User: A glycine, with no side chain to cover it, lies in a strand at the binding site of this target, the guanine nucleotide exchange factor MSS4 homolog from Aculeata.

Target: MSANKDINILKDQDEKNKLKVYCTFCPSKMLNAGVARLVNIEFNLPYIHRKGEGEADQQELITDYWLVEDMYTFENIGVSHTVDNVKYLACADCERGPVGWHDVSTKKSYIALSRVKHE

Starting nanobody: QVQLQESGGGLVQPGGSLRLSCAASGRIPSNYDGSWFRQAPGKEREFVATARGSDGSTFYADSVQGRFTVSRDNAKNTVYLQMNSLKPEDTAVYYCAITWESGDTYLFFYWGQGTQVTVSS

Folding the sequences together gives this model.
């Protein structure tokens, strides 16, 4: 999805997610509408993989995220062990991730817009 | 998709009792941990109690120790919170959480939508 056009239709007047946030691989809903705020922050997020599959070292630079201030806001989420002061986030139902990252220092979570479905 | 449904909240007088239930729909591992949190108006969500699935041990916040009992029913995938000797300061929305570890990679969390408990004369 291209950046500026797709972003504008996904946020409300308060920069919150206008739509619910779902896993791209299964029907799991991770966030209700209106609970996360759009932010622009650069982070190299590893490519999506499923538990038990081979993992590449490759990462993707992603800049558009839903900021979630409190882990309790997620309807469901998977959280990895700490790697270089972050934890990776995954869908709890299908276990695919990373769909985002969690900053251990600030305790804030970031869900990549390009790695989730909005409905 | 696993979903959690809390029930059992309501209005109760000080000194009274309530029993909260949290039923999980869907398939979950039998060794899940079941936890309760609460959030009073204008306050941050705080831990209340947990029942560990692996060994059955329980843990409580100091504010509820001796008054609340957390438990699990594995056959029903249900977590309970028995609340006795309720006080006005126990008034809050109570949230259920279920967690488990899958493999060596991720710890998974599910959260309920909450049930209101009000303790007042």

How do they meet?

Model: That glycine is the target's Gly78. The nanobody's CDR3 loop runs alongside it, pairing backbones with target Ile77 and Val79. Numbering is sequential along each chain, not by an antibody scheme. All structures and binding effects here are predicted, not measured. The template means the best design so far, and every substitution is in the binder's CDR3.

User: Does Ser102→Lys with Asp104→Gly bind more tightly or more loosely than the template?

Model: More loosely, as predicted. Ser102 hydrogen-bonds to target Lys51 and Glu95, while Asp104 only grazes target His81. Lysine might repel Lys51, but no reliable binding geometry emerges to check this.

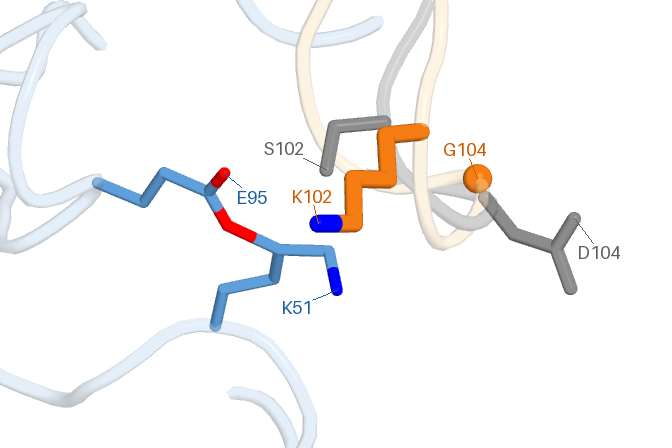
Ser102→Lys and Asp104→Gly near target Lys51 and Glu95, with old side chains gray, new ones orange and target residues blue. These views use one predicted model apiece and draw its polar contacts as dashes; the text goes by what most predictions agree on, which may be fewer bonds.

User: What is your estimate for Ser102→Asp with Phe108→Gln?

Model: It weakens binding, by this prediction. Phe108 rests on target Gly78, Cys91, Ala92 and Glu95. Polar glutamine may suit that shallow patch poorly, though the complex is too uncertain to blame either substitution.

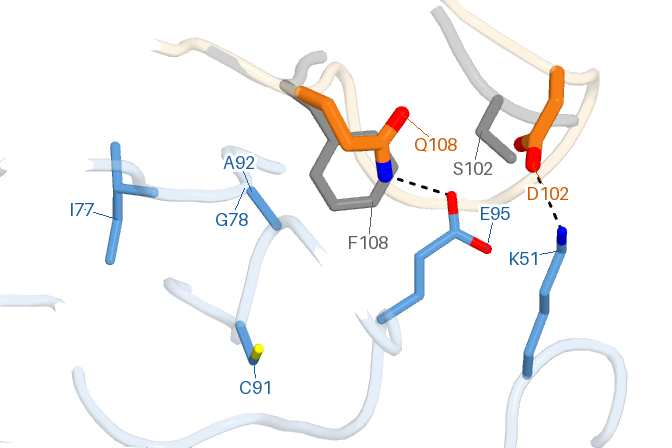
Ser102→Asp and Phe108→Gln with target Lys51, Gly78, Ala92 and Glu95.

User: What follows from Ser102→Arg with Phe109→Leu?

Model: Decline, in predicted binding. Phe109 pairs its backbone with target Ile77 and packs against Ile77 and Val79. Leucine offers less surface, and arginine brings positive charge near Lys51, but the new contacts are unresolved.

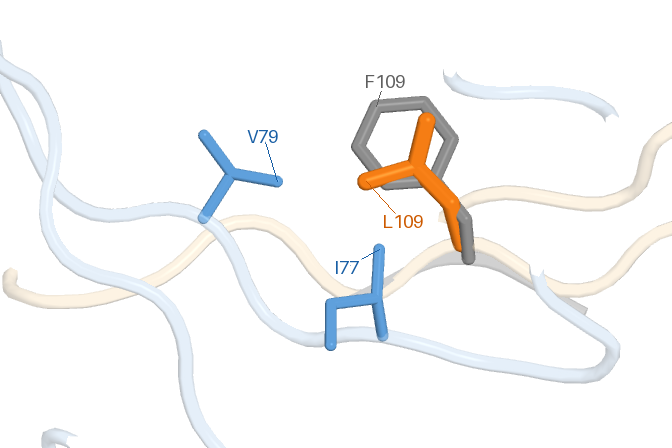
Phe109→Leu beside target Ile77 and Val79.

User: Consider Leu107→Glu with Phe109→Leu. Does it raise, lower or preserve binding?

Model: It lowers predicted binding greatly. Both positions make backbone hydrogen bonds to the target strand, Leu107 with Val79. Glutamate favors strands less and could unsettle that pairing, although no dependable structure shows it.

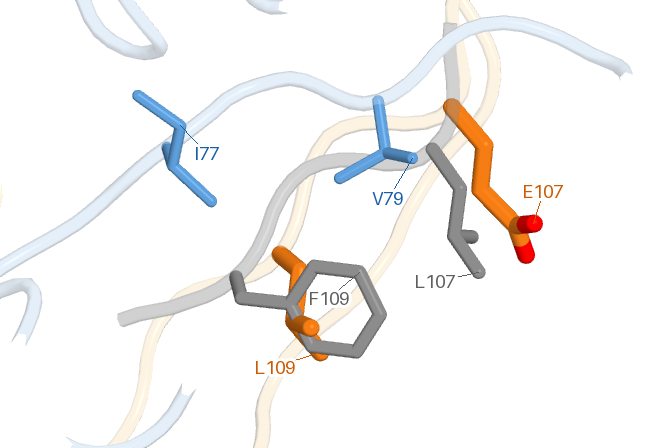
Leu107→Glu and Phe109→Leu along target Ile77 and Val79.

User: Does Phe108→His with Tyr110→Ile outperform the template?

Model: No, it is predicted to underperform by far. Tyr110 lies against target Asn76, Ala92 and Asp93, hydrogen-bonding to the last two. The model cannot place this design with confidence; shrinking one ring and removing the other plausibly costs packing.

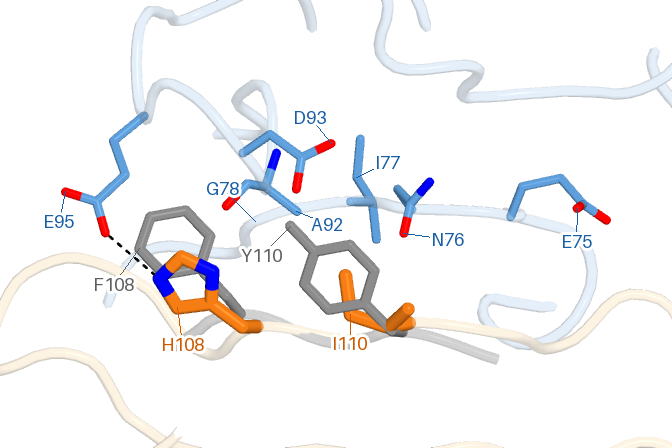
Phe108→His and Tyr110→Ile near target Asn76, Gly78, Ala92 and Asp93.

User: Does Tyr106→Trp with Phe108→Met retain, exceed or fall short of the template's binding?

Model: It exceeds it in the prediction and becomes the template. Trp106 keeps tyrosine's contacts with target Gly78, Val79, Ser80, Leu89 and Ala90, and adds Tyr88. Met108 loses target Cys91 but holds Gly78, Ala92 and Glu95. A broader ring beside a flexible chain may cover the glycine better, though their contributions cannot be separated.

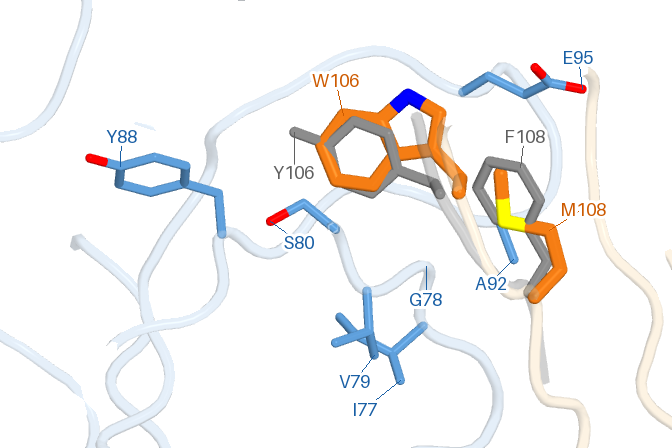
Tyr106→Trp and Phe108→Met around target Gly78, Tyr88 and Ala92.

User: Is binding tighter or looser with Thr105→Gly and Phe109→Leu?

Model: Much looser, the model predicts. Thr105 only brushes target Val79, Ser80 and His81, but its branched side chain may keep the loop extended where glycine would let it flex. With Phe109's ring also gone, no trustworthy arrangement appears.

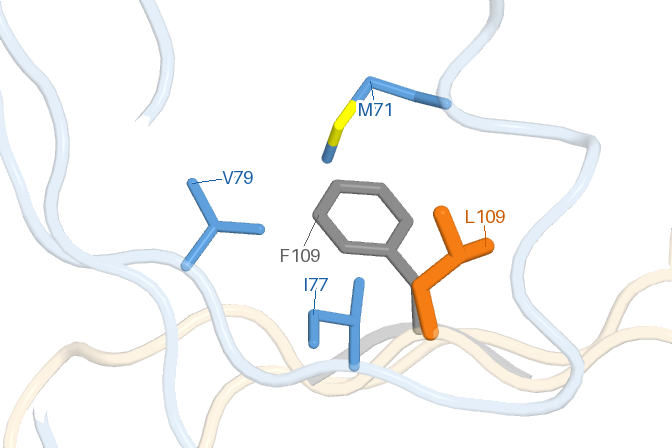
Phe109→Leu near target Met71, Ile77 and Val79.

User: Do you estimate that Thr99→Leu with Leu107→Val strengthens, weakens or preserves binding?

Model: Strengthens, by this computed estimate, so both are carried forward. Position 99 has no lasting target contact before or after, and Val107 keeps the backbone bond to target Val79. Binder Thr105 now packs against target His81 and pairs backbones with it. Strand-favoring valine may help extend the pairing, but Leu99 could also contribute.

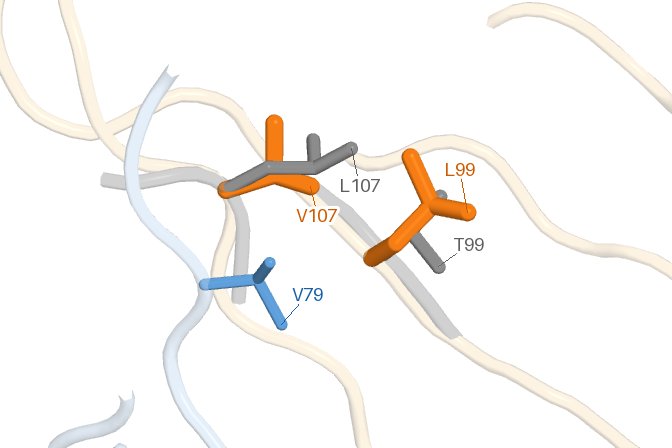
Thr99→Leu and Leu107→Val, with target Val79.

User: Give me a verdict on Ser102→Asp alone.

Model: Decline, as modelled. Asp102 forms a salt bridge with target Lys51 but sits near the like charge of Glu95, where serine hydrogen-bonds to both. Binder Asp104 gains a backbone bond to target His81, while Met108 slips off Gly78. A neutral residue seems better suited between opposite charges.

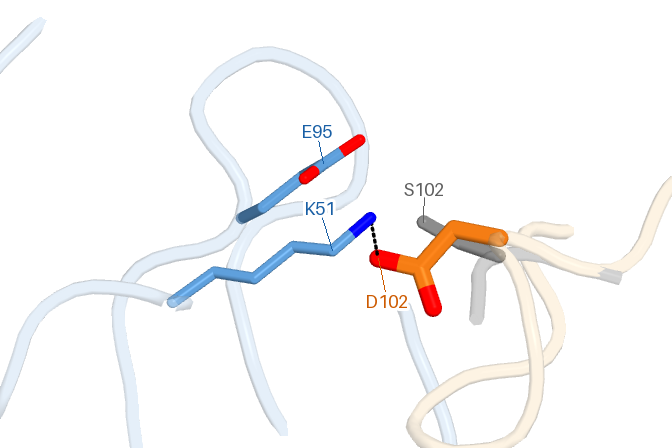
Ser102→Asp with target Lys51 and Glu95.

User: Consider Thr105→Ser with Trp106→Val. What happens to binding?

Model: It falls sharply in the prediction. Valine is probably too small to replace Trp106's broad cover of the two target strands, and serine lacks the methyl group that may help Thr105 pack on His81. The new contacts remain uncertain.

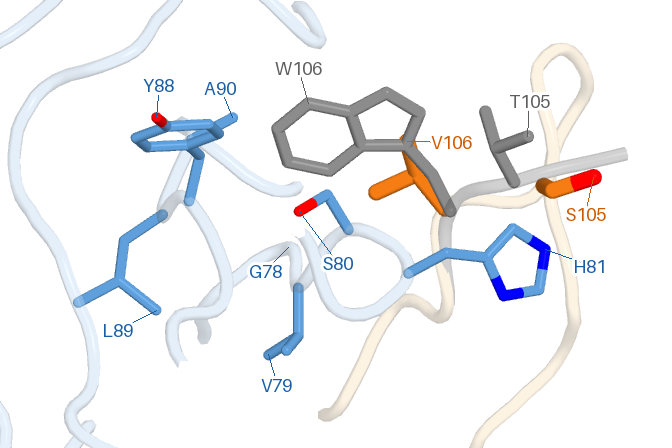
Thr105→Ser and Trp106→Val near target Gly78, His81 and Tyr88.

User: Does Thr105→Tyr with Tyr110→Arg beat the template?

Model: No, its predicted binding is far weaker. Tyr105 keeps the backbone bond to target His81 but packs on Ser80 instead. Arg110 makes a salt bridge with target Asp93 yet leaves Ala92. Although Asp104 gains a bond to His81, binder Val2, Ser102 and Trp111 lose theirs to target Asp93, Lys51 and Glu75, respectively. The new charge pair apparently cannot offset this.

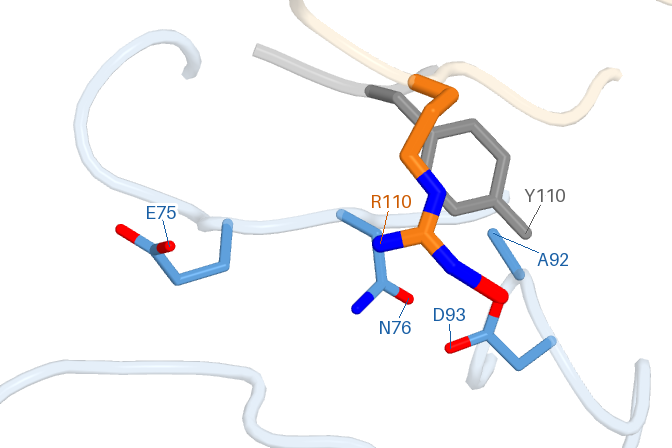
Tyr110→Arg beside target Asn76, Ala92 and Asp93.

User: Determine whether Met108→Trp retains, exceeds or falls short of the template's binding.

Model: It falls far short, by prediction. Tryptophan keeps methionine's contacts and adds target Lys51 and Ala90. However, binder Ser102, Tyr110 and Gln113 lose hydrogen bonds to target Glu95, the Asp93 backbone and Glu75, respectively. The bulky ring probably pushes its neighbors out of position.

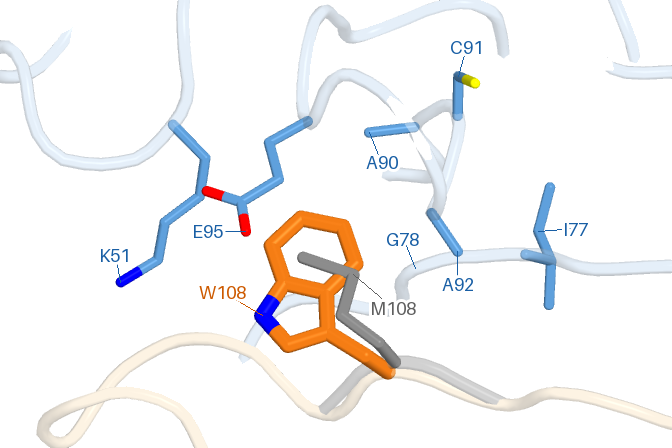
Met108→Trp among target Lys51, Gly78, Ala90, Ala92 and Glu95.

User: Does Tyr110→Phe bind more tightly or more loosely?

Model: More tightly, in the model, making it the new template. The ring still packs on target Asn76, Ala92 and Asp93, while the hydrogen bonds disappear. The contacts alone do not explain the gain; perhaps those bonds fail to repay the cost of stripping water from the hydroxyl.

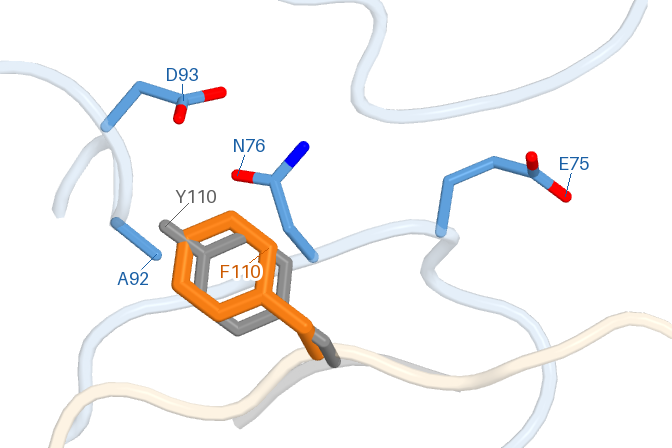
Tyr110→Phe against target Asn76, Ala92 and Asp93.

User: What is your estimate for Phe110→Val?

Model: It weakens predicted binding. Valine touches target Asn76 but no longer reaches Ala92 or Asp93, suggesting that this spot needs a ring's reach as well as a nonpolar surface.

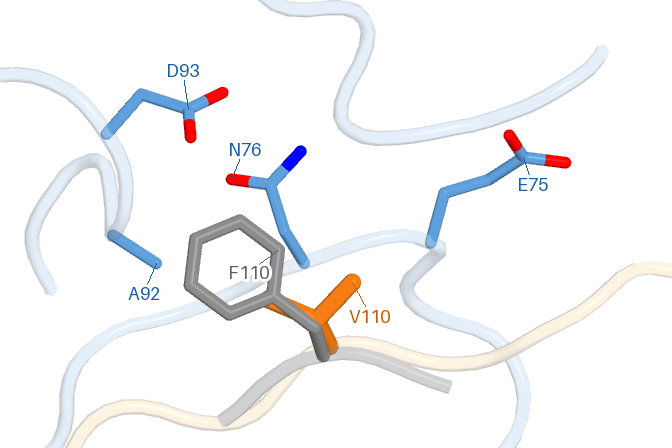
Phe110→Val near target Asn76, Ala92 and Asp93.

User: How do Thr105→Gly and Phe109→Leu fare on the current template?

Model: Decline, by prediction. Gly105 loses the backbone bond to target His81 and hardly meets it. Leu109 keeps its backbone bond but shifts its packing from target Val79 to Ile77. Binder Asp104 gains a salt bridge with target Lys51, while Ser102 releases Glu95. Shorter strand pairing may be part of the cost.

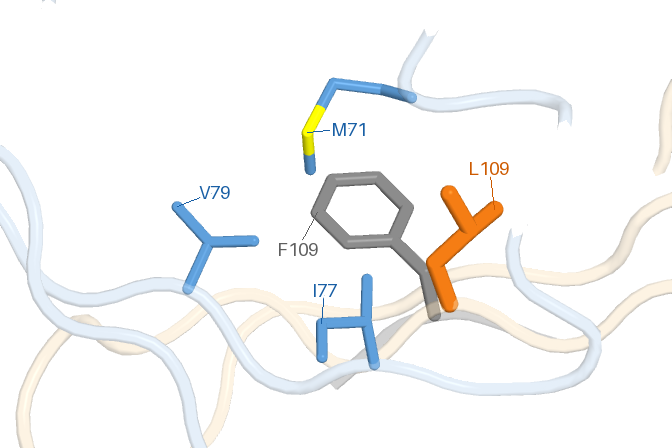
Phe109→Leu with target Met71, Ile77 and Val79.

User: Consider Phe109→Tyr with Phe110→Trp. Does it raise, lower or preserve binding?

Model: It lowers it, as computed. Tyr109 keeps its contacts and adds packing on target Ile77. Trp110 trades packing on target Asp93 for a hydrogen bond. Binder Trp100 reaches target Glu95, and Gln1 leaves target Pro27. These shifts do not clearly account for the decline.

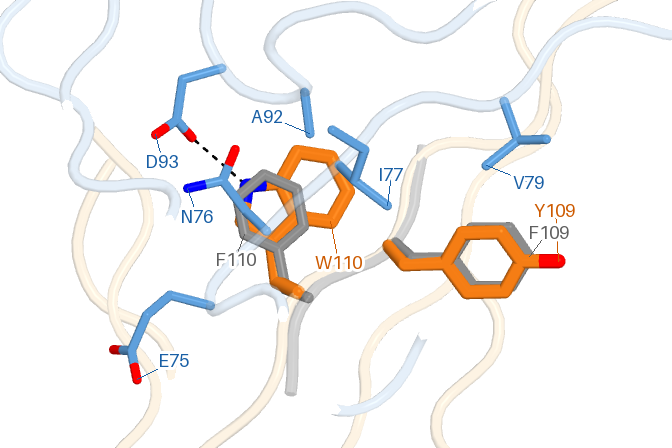
Phe109→Tyr and Phe110→Trp near target Ile77, Val79, Ala92 and Asp93.

User: Which design is best overall?

Model: The one carrying Thr99→Leu, Tyr106→Trp, Leu107→Val, Phe108→Met and Tyr110→Phe. Its predicted binding is far better than the start's, with moderate confidence in the interface.

Final nanobody: QVQLQESGGGLVQPGGSLRLSCAASGRIPSNYDGSWFRQAPGKEREFVATARGSDGSTFYADSVQGRFTVSRDNAKNTVYLQMNSLKPEDTAVYYCAILWESGDTWVMFFWGQGTQVTVSS

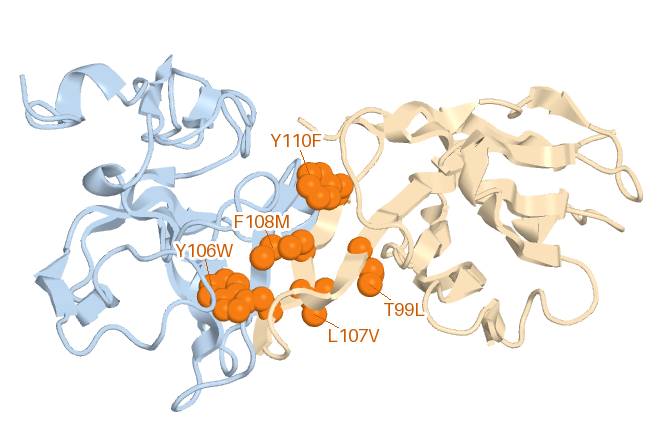
The final complex, with the target pale blue, the binder pale orange and changed side chains as orange spheres.

User: What does this target want from a binder?

Model: The predictions favor an extended CDR3 whose Thr105, Val107 and Phe109 pair backbones with target His81, Val79 and Ile77. They favor a broad aromatic at binder position 106 and flexible methionine at 108 over target Gly78, a plain phenyl ring at 110, and small, neutral serine at 102 between target Lys51 and Glu95. Framework residues hold the edges: Gln1 and Val2 at target Asp93, Arg45 and Trp111 at target Tyr72.

They disfavor aspartate at 102, tryptophan at 108 and valine at 110. Positive charge at 102, glycine at 105, valine at 106 and leucine at 109 also look unfavorable, though only paired substitutions test them. Extra contacts or salt bridges do not reliably improve predicted binding, especially when existing ones are lost.